Researcher: The target is the addiction module toxin RelE from Methanosphaera cuniculi, and the binder is a nanobody, numbered sequentially along its chain.

Target: MVKNTENYSFRYDEQFCKEFNKIIKKRKCPSLKEDFELFKKDIIDDFDEGKLPKKYHRIAGLDSCVTVPAFIVKDFRCHGIKRGKKSGFRIVFLLLDSEVFYFTEIYYKGNKEIEDKERINKLFRNRRK

Starting nanobody: QVQLVESGGGVVQPGRSLRLSCAASGSISNIDEMGWYRQAPGKQRELVASISTLADFTNYADSVKGRFTISRDNSKNTMYLQMNSLKPEDTAVYYCYAAPKPVGGITVRRDDYYWGQGTQVTVSS

Here is the predicted structure of the unmutated complex.
């Protein structure tokens, strides 16, 4: 019985979607769609175990209004890029109520050094719960 | 709030096609996913297809892959489900839904989705 354990869902921030599509459009990662689907399967398995592998780095330095864990993944691989130009894509997500992976950002580390924490903070501002 | 109106259901013979429509109105800017569930008598409501409102992320139940296609017309705030090669097993009430964006870290559960009233699809064997 494979289908009845769908306790997780995936949601995508507006800016994440723009960044994702830009990577495809500019052909920076031709295999991005397939690689991301594999990544989503891995993330479900990894979080289903209850013990987090080291590849999911907890993001610190967020505003106190951010009441959910945020993670950055630094080992996302784009298999369509030749070895000499290794993947350096970073994926940022929030885990909402232990059930929803909310993707906020995807970027190439050659273009920027750290994730956009303010994007995360803004999602929680104007909420007082 | 968001109102959803389905149309396009009916009775068809196996192998034929139907196209469902779901028109959305109201506070649609806070919606990031739309799609269809279906429910046959005596069965649980199951996801048929979903589409992100912001990108090309679609999802299909295995039982409909290759036969059904979900799409959106952004100019009309309308979502479509093209159902080809219909089988008697596709007989169900089809419900369109719209899921609000997560806000303040709150999980968006199915109880928090907006739902249409449903449209009957009957594929007579």

What is the site like?

Modeller: It spans strands and helices. The target offers a hydrophobic patch around Y12, F16, F20 and F36, and charges including R11, E14 and D97. Structures are modelled, and whether a mutation strengthens, weakens or maintains binding is likewise computed, not measured.

Researcher: What does I106V do in CDR3?

Modeller: Predicted affinity holds steady, so the starting design remains the baseline. Either side chain only grazes target D97, so one carbon fewer probably matters little.

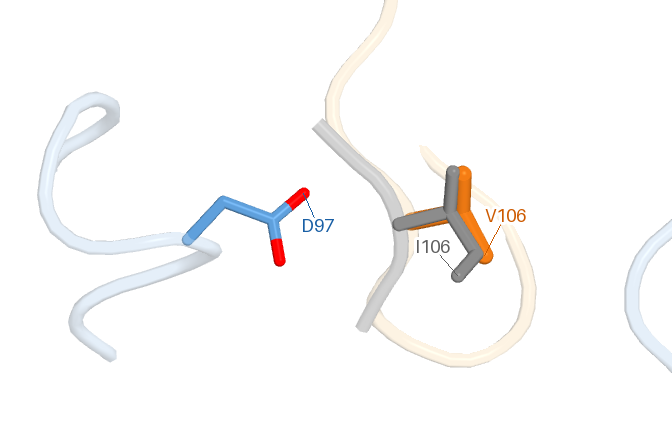
I106V beside target D97, with the old side chain gray, the new one orange and target residues blue. The close-ups each come from a single predicted structure, whose polar contacts are dashed; the text counts only contacts that most of the models share.

Researcher: And F57Y, in CDR2?

Modeller: Predicted affinity falls sharply. Binder F57 nestles against target Y12, F16, C17, F20 and F36, whereas the tyrosine variant cannot be placed reliably. That greasy patch may have neither room nor a partner for a hydroxyl.

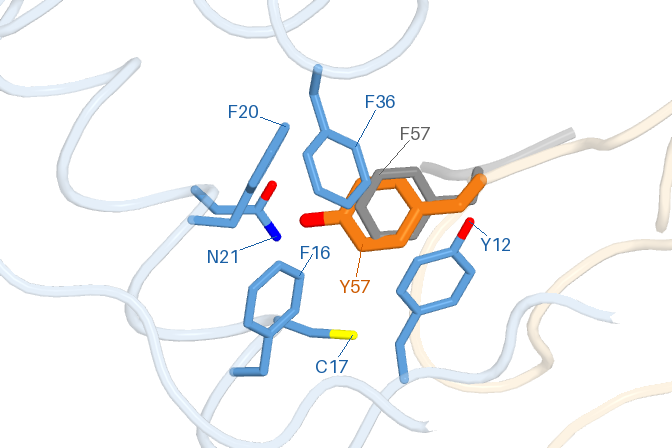
F57Y among target Y12, F16, F20 and F36.

Researcher: How about T107S in CDR3?

Modeller: It ranks higher and becomes the baseline. Serine keeps threonine's hydrogen bonds to target D97 and its packing against D97 and V100, while binder K101 loses its salt bridge to target E14. The methyl seems dispensable, but these contacts don't explain the gain.

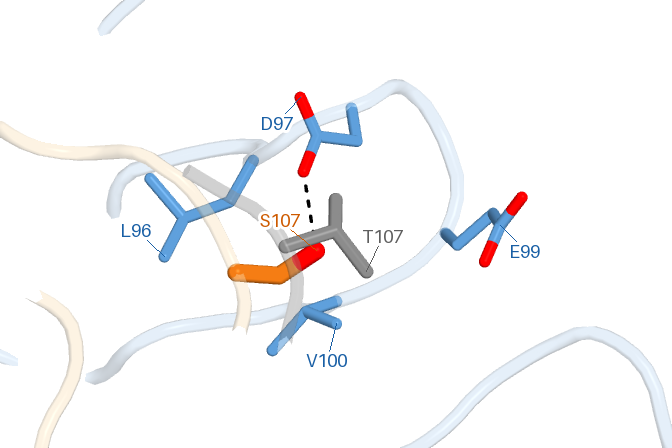
T107S near target D97 and V100.

Researcher: What about F57L in CDR2 with P102I in CDR3?

Modeller: Predicted affinity rises, and both mutations carry forward. Leucine covers the target's aromatic patch, though no longer C17, and isoleucine retains proline's contacts with target R11, L96 and Y102. The pose shifts, bringing binder E33, L54 and D56 to target R11, N21 and K33, respectively. That reseating may help, but neither mutation can be credited alone.

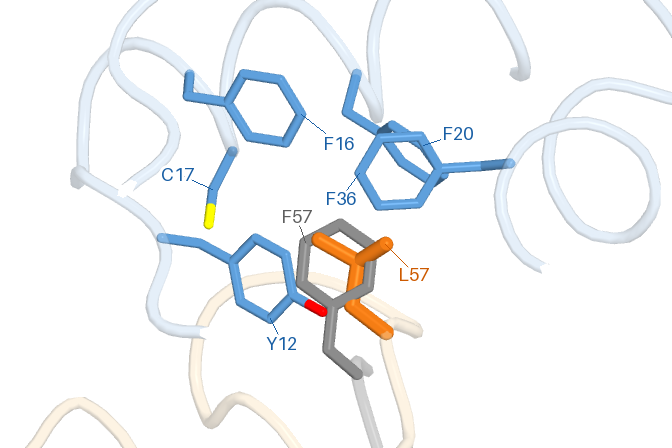
F57L with target Y12, F16, F20 and F36.

Researcher: Does V103R in CDR3 matter?

Modeller: The ranking hardly moves, and the baseline stays. Valine rests against target R128, while arginine finds no lasting partner. New hydrogen bonds from binder N59 and V108 to target Y12 and D97 may compensate.

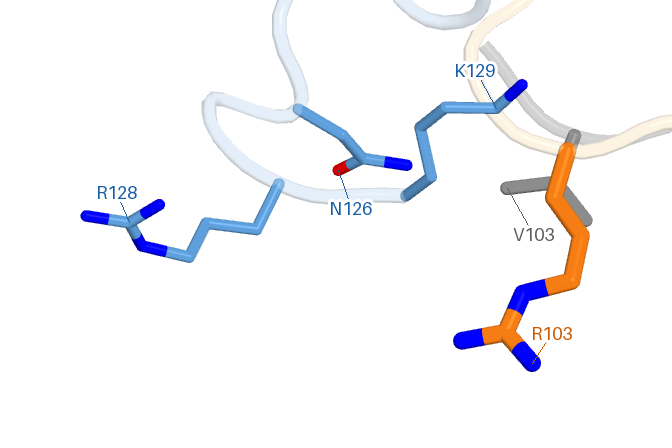
V103R near target N126, R128 and K129.

Researcher: What follows from L54V in CDR2?

Modeller: A steep fall in predicted affinity. Valine keeps leucine's contact with target C17 and backbone hydrogen bond to N21, but no longer reaches E14. CDR3 also loses hydrogen bonds to target L123 and D97, so leucine's length may help seat the whole binder.

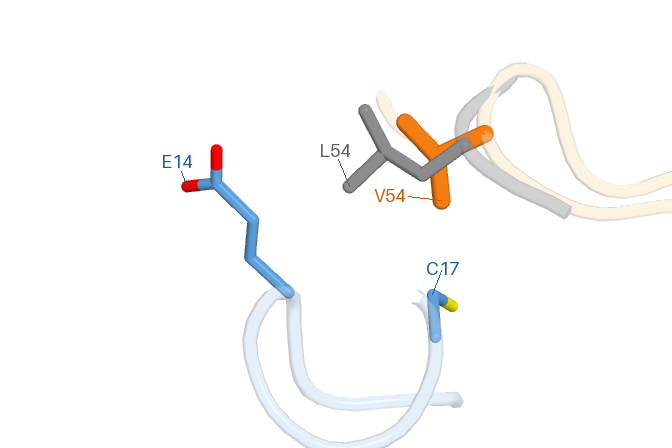
L54V beside target E14 and C17.

Researcher: And its neighbour, A55G?

Modeller: That ranks lower. Alanine's methyl touches target C17, but glycine makes no stable contact, and binder L54 loses its hydrogen bond to target N21. New contacts nearby apparently cannot offset the missing methyl and a more flexible loop.

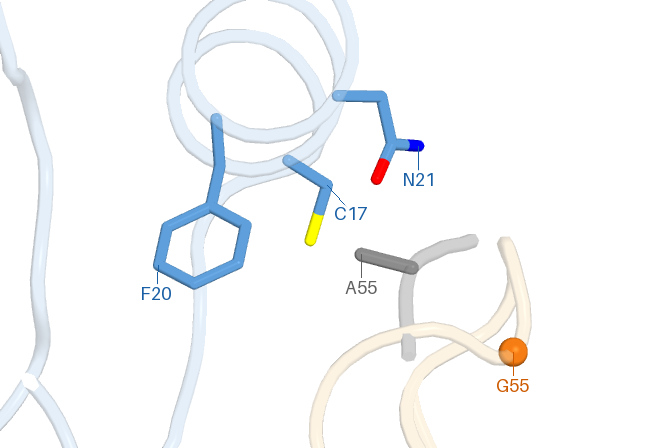
A55G near target C17, F20 and N21.

Researcher: How does D56L fare, also in CDR2?

Modeller: Predicted affinity falls. Aspartate forms a salt bridge with target K33, whereas leucine leans on N21 instead. That packing seems a poor exchange for a charge pair.

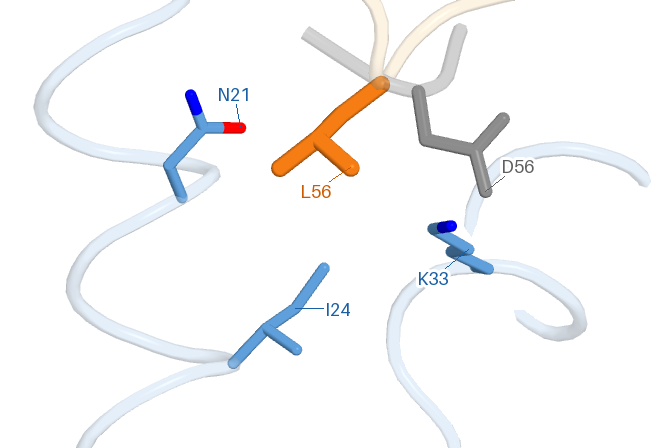
D56L with target N21, I24 and K33.

Researcher: What if L57M in CDR2 accompanies G104E in CDR3?

Modeller: The variant ranks far lower. Methionine meets the same aromatic residues as leucine. Glutamate lies against target L123, and glycine's backbone hydrogen bond to that residue passes to binder G105. The pose moves and binder D56 loses target K33, which may contribute, though the mutations' effects cannot be separated.

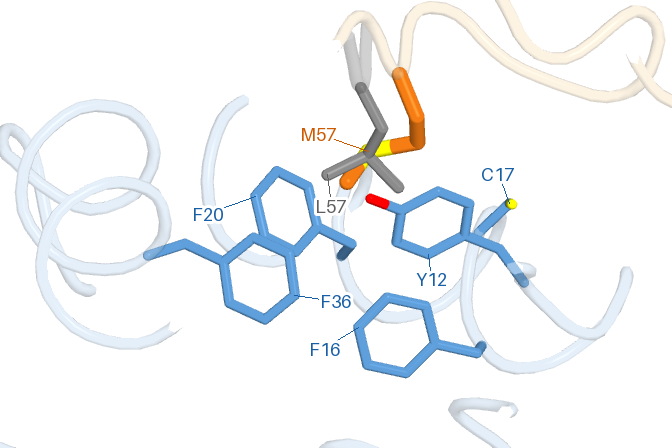
L57M among target Y12, F16, F20 and F36.

Researcher: And L57R in CDR2 with K101L in CDR3?

Modeller: Predicted affinity drops heavily. Leucine had occupied the aromatic patch and lysine had paired with target E14, but this variant has no trustworthy pose. Burying a charge and removing a salt bridge are both plausible costs.

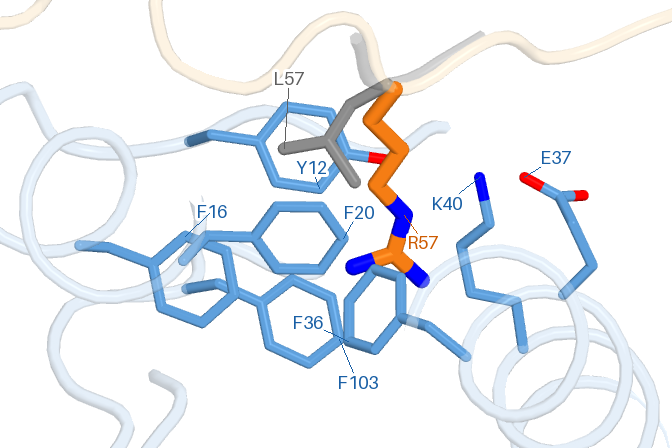
L57R overlaid on the earlier design's pose, near target Y12, F16, F20 and F36.

Researcher: What happens with S52R in CDR2?

Modeller: It ranks much lower. Serine just brushes target Y12 and C17, while arginine presses against both and hydrogen-bonds to Y12's backbone. However, binder L57 loses target F16, and binder G104 loses target L123. The extra bulk may disturb the surrounding fit.

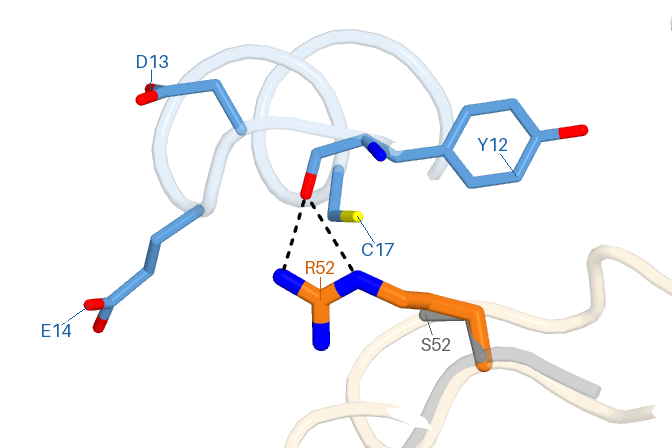
S52R beside target Y12 and C17.

Researcher: What does E33Q do in CDR1?

Modeller: Predicted affinity rises, making this the baseline. Glutamate's salt bridge with target R11 gives way to a glutamine hydrogen bond to the backbone of target F10. Binder N59 bonds to target Y12, and binder G105 replaces G104 in pairing with the backbone of target L123, also reaching R125. Some packing is lost, but a neutral amide may suit this strand edge better, especially as binder D32 already pairs with R11.

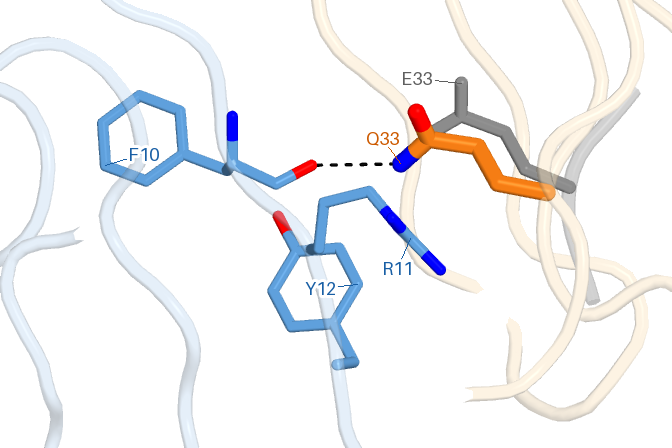
E33Q with target F10, R11 and Y12.

Researcher: And D32K, next door?

Modeller: That variant ranks far lower. Aspartate's salt bridge to target R11 is replaced by a lysine bridge to E14, and CDR3 loses backbone bonds to target L123 and R125. Salt bridges appear not to be interchangeable here, and lysine may also repel R11.

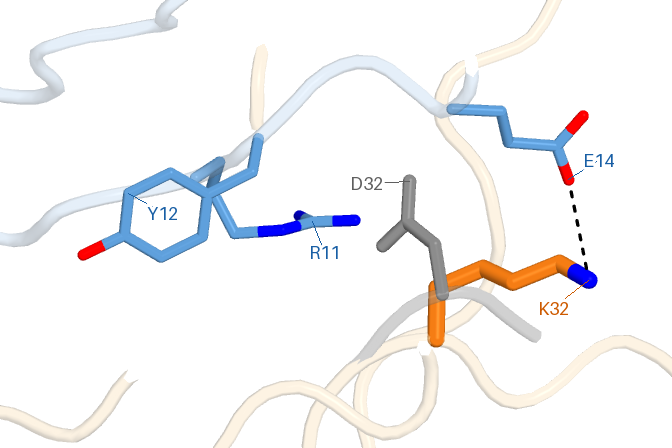
D32K near target R11 and E14.

Researcher: How about D56S in CDR2?

Modeller: Predicted affinity declines. Serine loses aspartate's bridge to target K33 and finds no substitute, while several CDR3 contacts also disappear. Together with D56L, this suggests the negative charge matters.

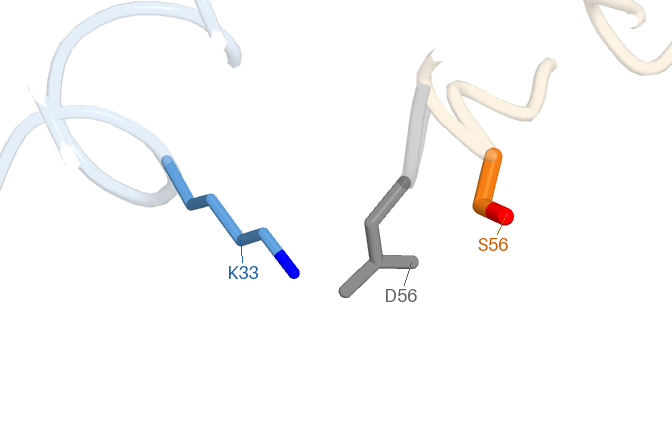
D56S beside target K33.

Researcher: What about N59D in CDR2 with P100W in CDR3?

Modeller: Predicted affinity is essentially unchanged, so neither is kept. Aspartate preserves asparagine's contacts with target F10 and Y12 and turns a hydrogen bond with K40 into a salt bridge, but sits near negatively charged E37. Tryptophan keeps proline's backbone bond to target R11. Other CDR3 contacts come and go, so gains and losses may cancel.

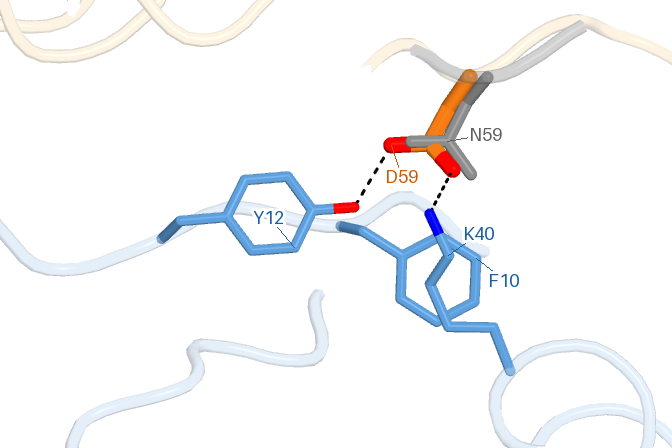
N59D with target F10, Y12 and K40.

Researcher: And R109Y in CDR3?

Modeller: It ranks level with the baseline, which stays. Arginine skims target D97, while tyrosine lies against L96. Neither contact appears decisive.

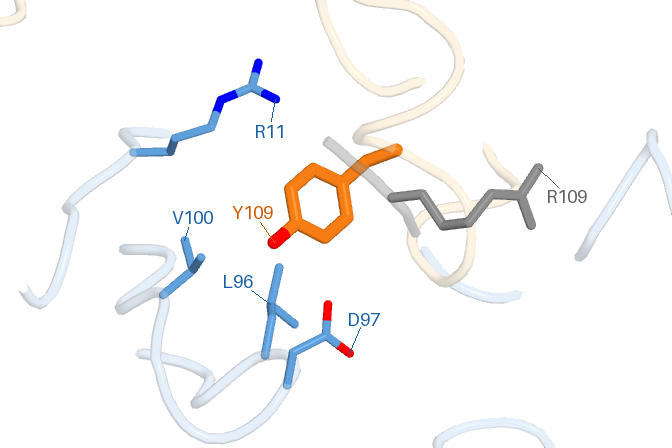
R109Y near target L96 and D97, with the old binder overlaid on the new pose.

Researcher: What comes of D32F in CDR1?

Modeller: Predicted affinity falls. Phenylalanine gives up the salt bridge with target R11 and rests against E14. Added CDR3 packing does not compensate, which, as with D32K, points to the value of an acid facing R11.

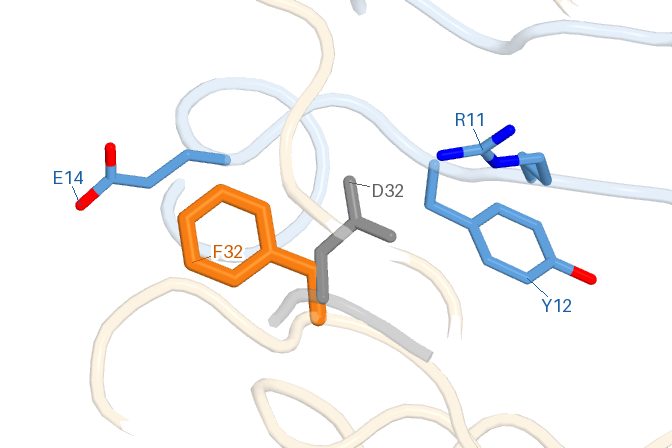
D32F near target R11 and E14.

Researcher: Which design is best overall?

Modeller: The one carrying E33Q, F57L, P102I and T107S. It ranks far above the start, with a confidently predicted interface.

Final nanobody: QVQLVESGGGVVQPGRSLRLSCAASGSISNIDQMGWYRQAPGKQRELVASISTLADLTNYADSVKGRFTISRDNSKNTMYLQMNSLKPEDTAVYYCYAAPKIVGGISVRRDDYYWGQGTQVTVSS

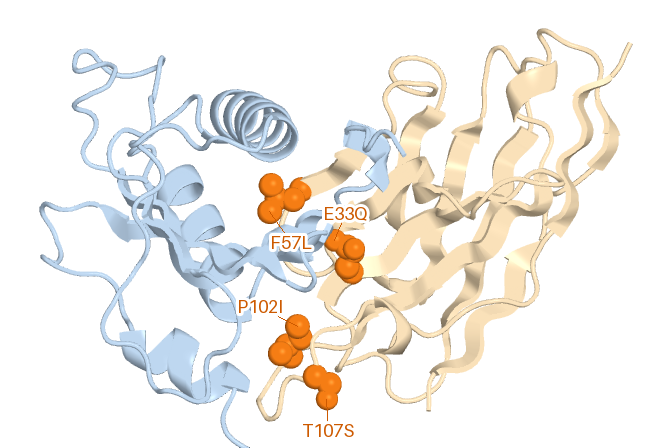
The final complex, with the target pale blue, the binder pale orange and side chains that differ from the start as orange spheres.

Researcher: So what does this target want from a binder?

Modeller: The predictions favor a hydrophobic side chain at binder position 57, against the target's aromatic patch, with leucine in the best design. Nearby, they favor L54 and A55 against target C17 and a small residue at 52. Binder positions 32 and 56 prefer acids facing target R11 and K33, while 33 does better with glutamine than glutamate.

In CDR3, serine is favored over threonine at 107. The best model also has binder K101 paired with target E14, binder I102 and I106 supplying hydrophobic packing, and binder G105 and I106 bonding to the target's backbone around L123. Binder positions 103 and 109 tolerate the substitutions tried.

The predictions argue against tyrosine and probably charge at 57, arginine's bulk at 52, trimming 54 or 55, and removing the acid at 32 or 56.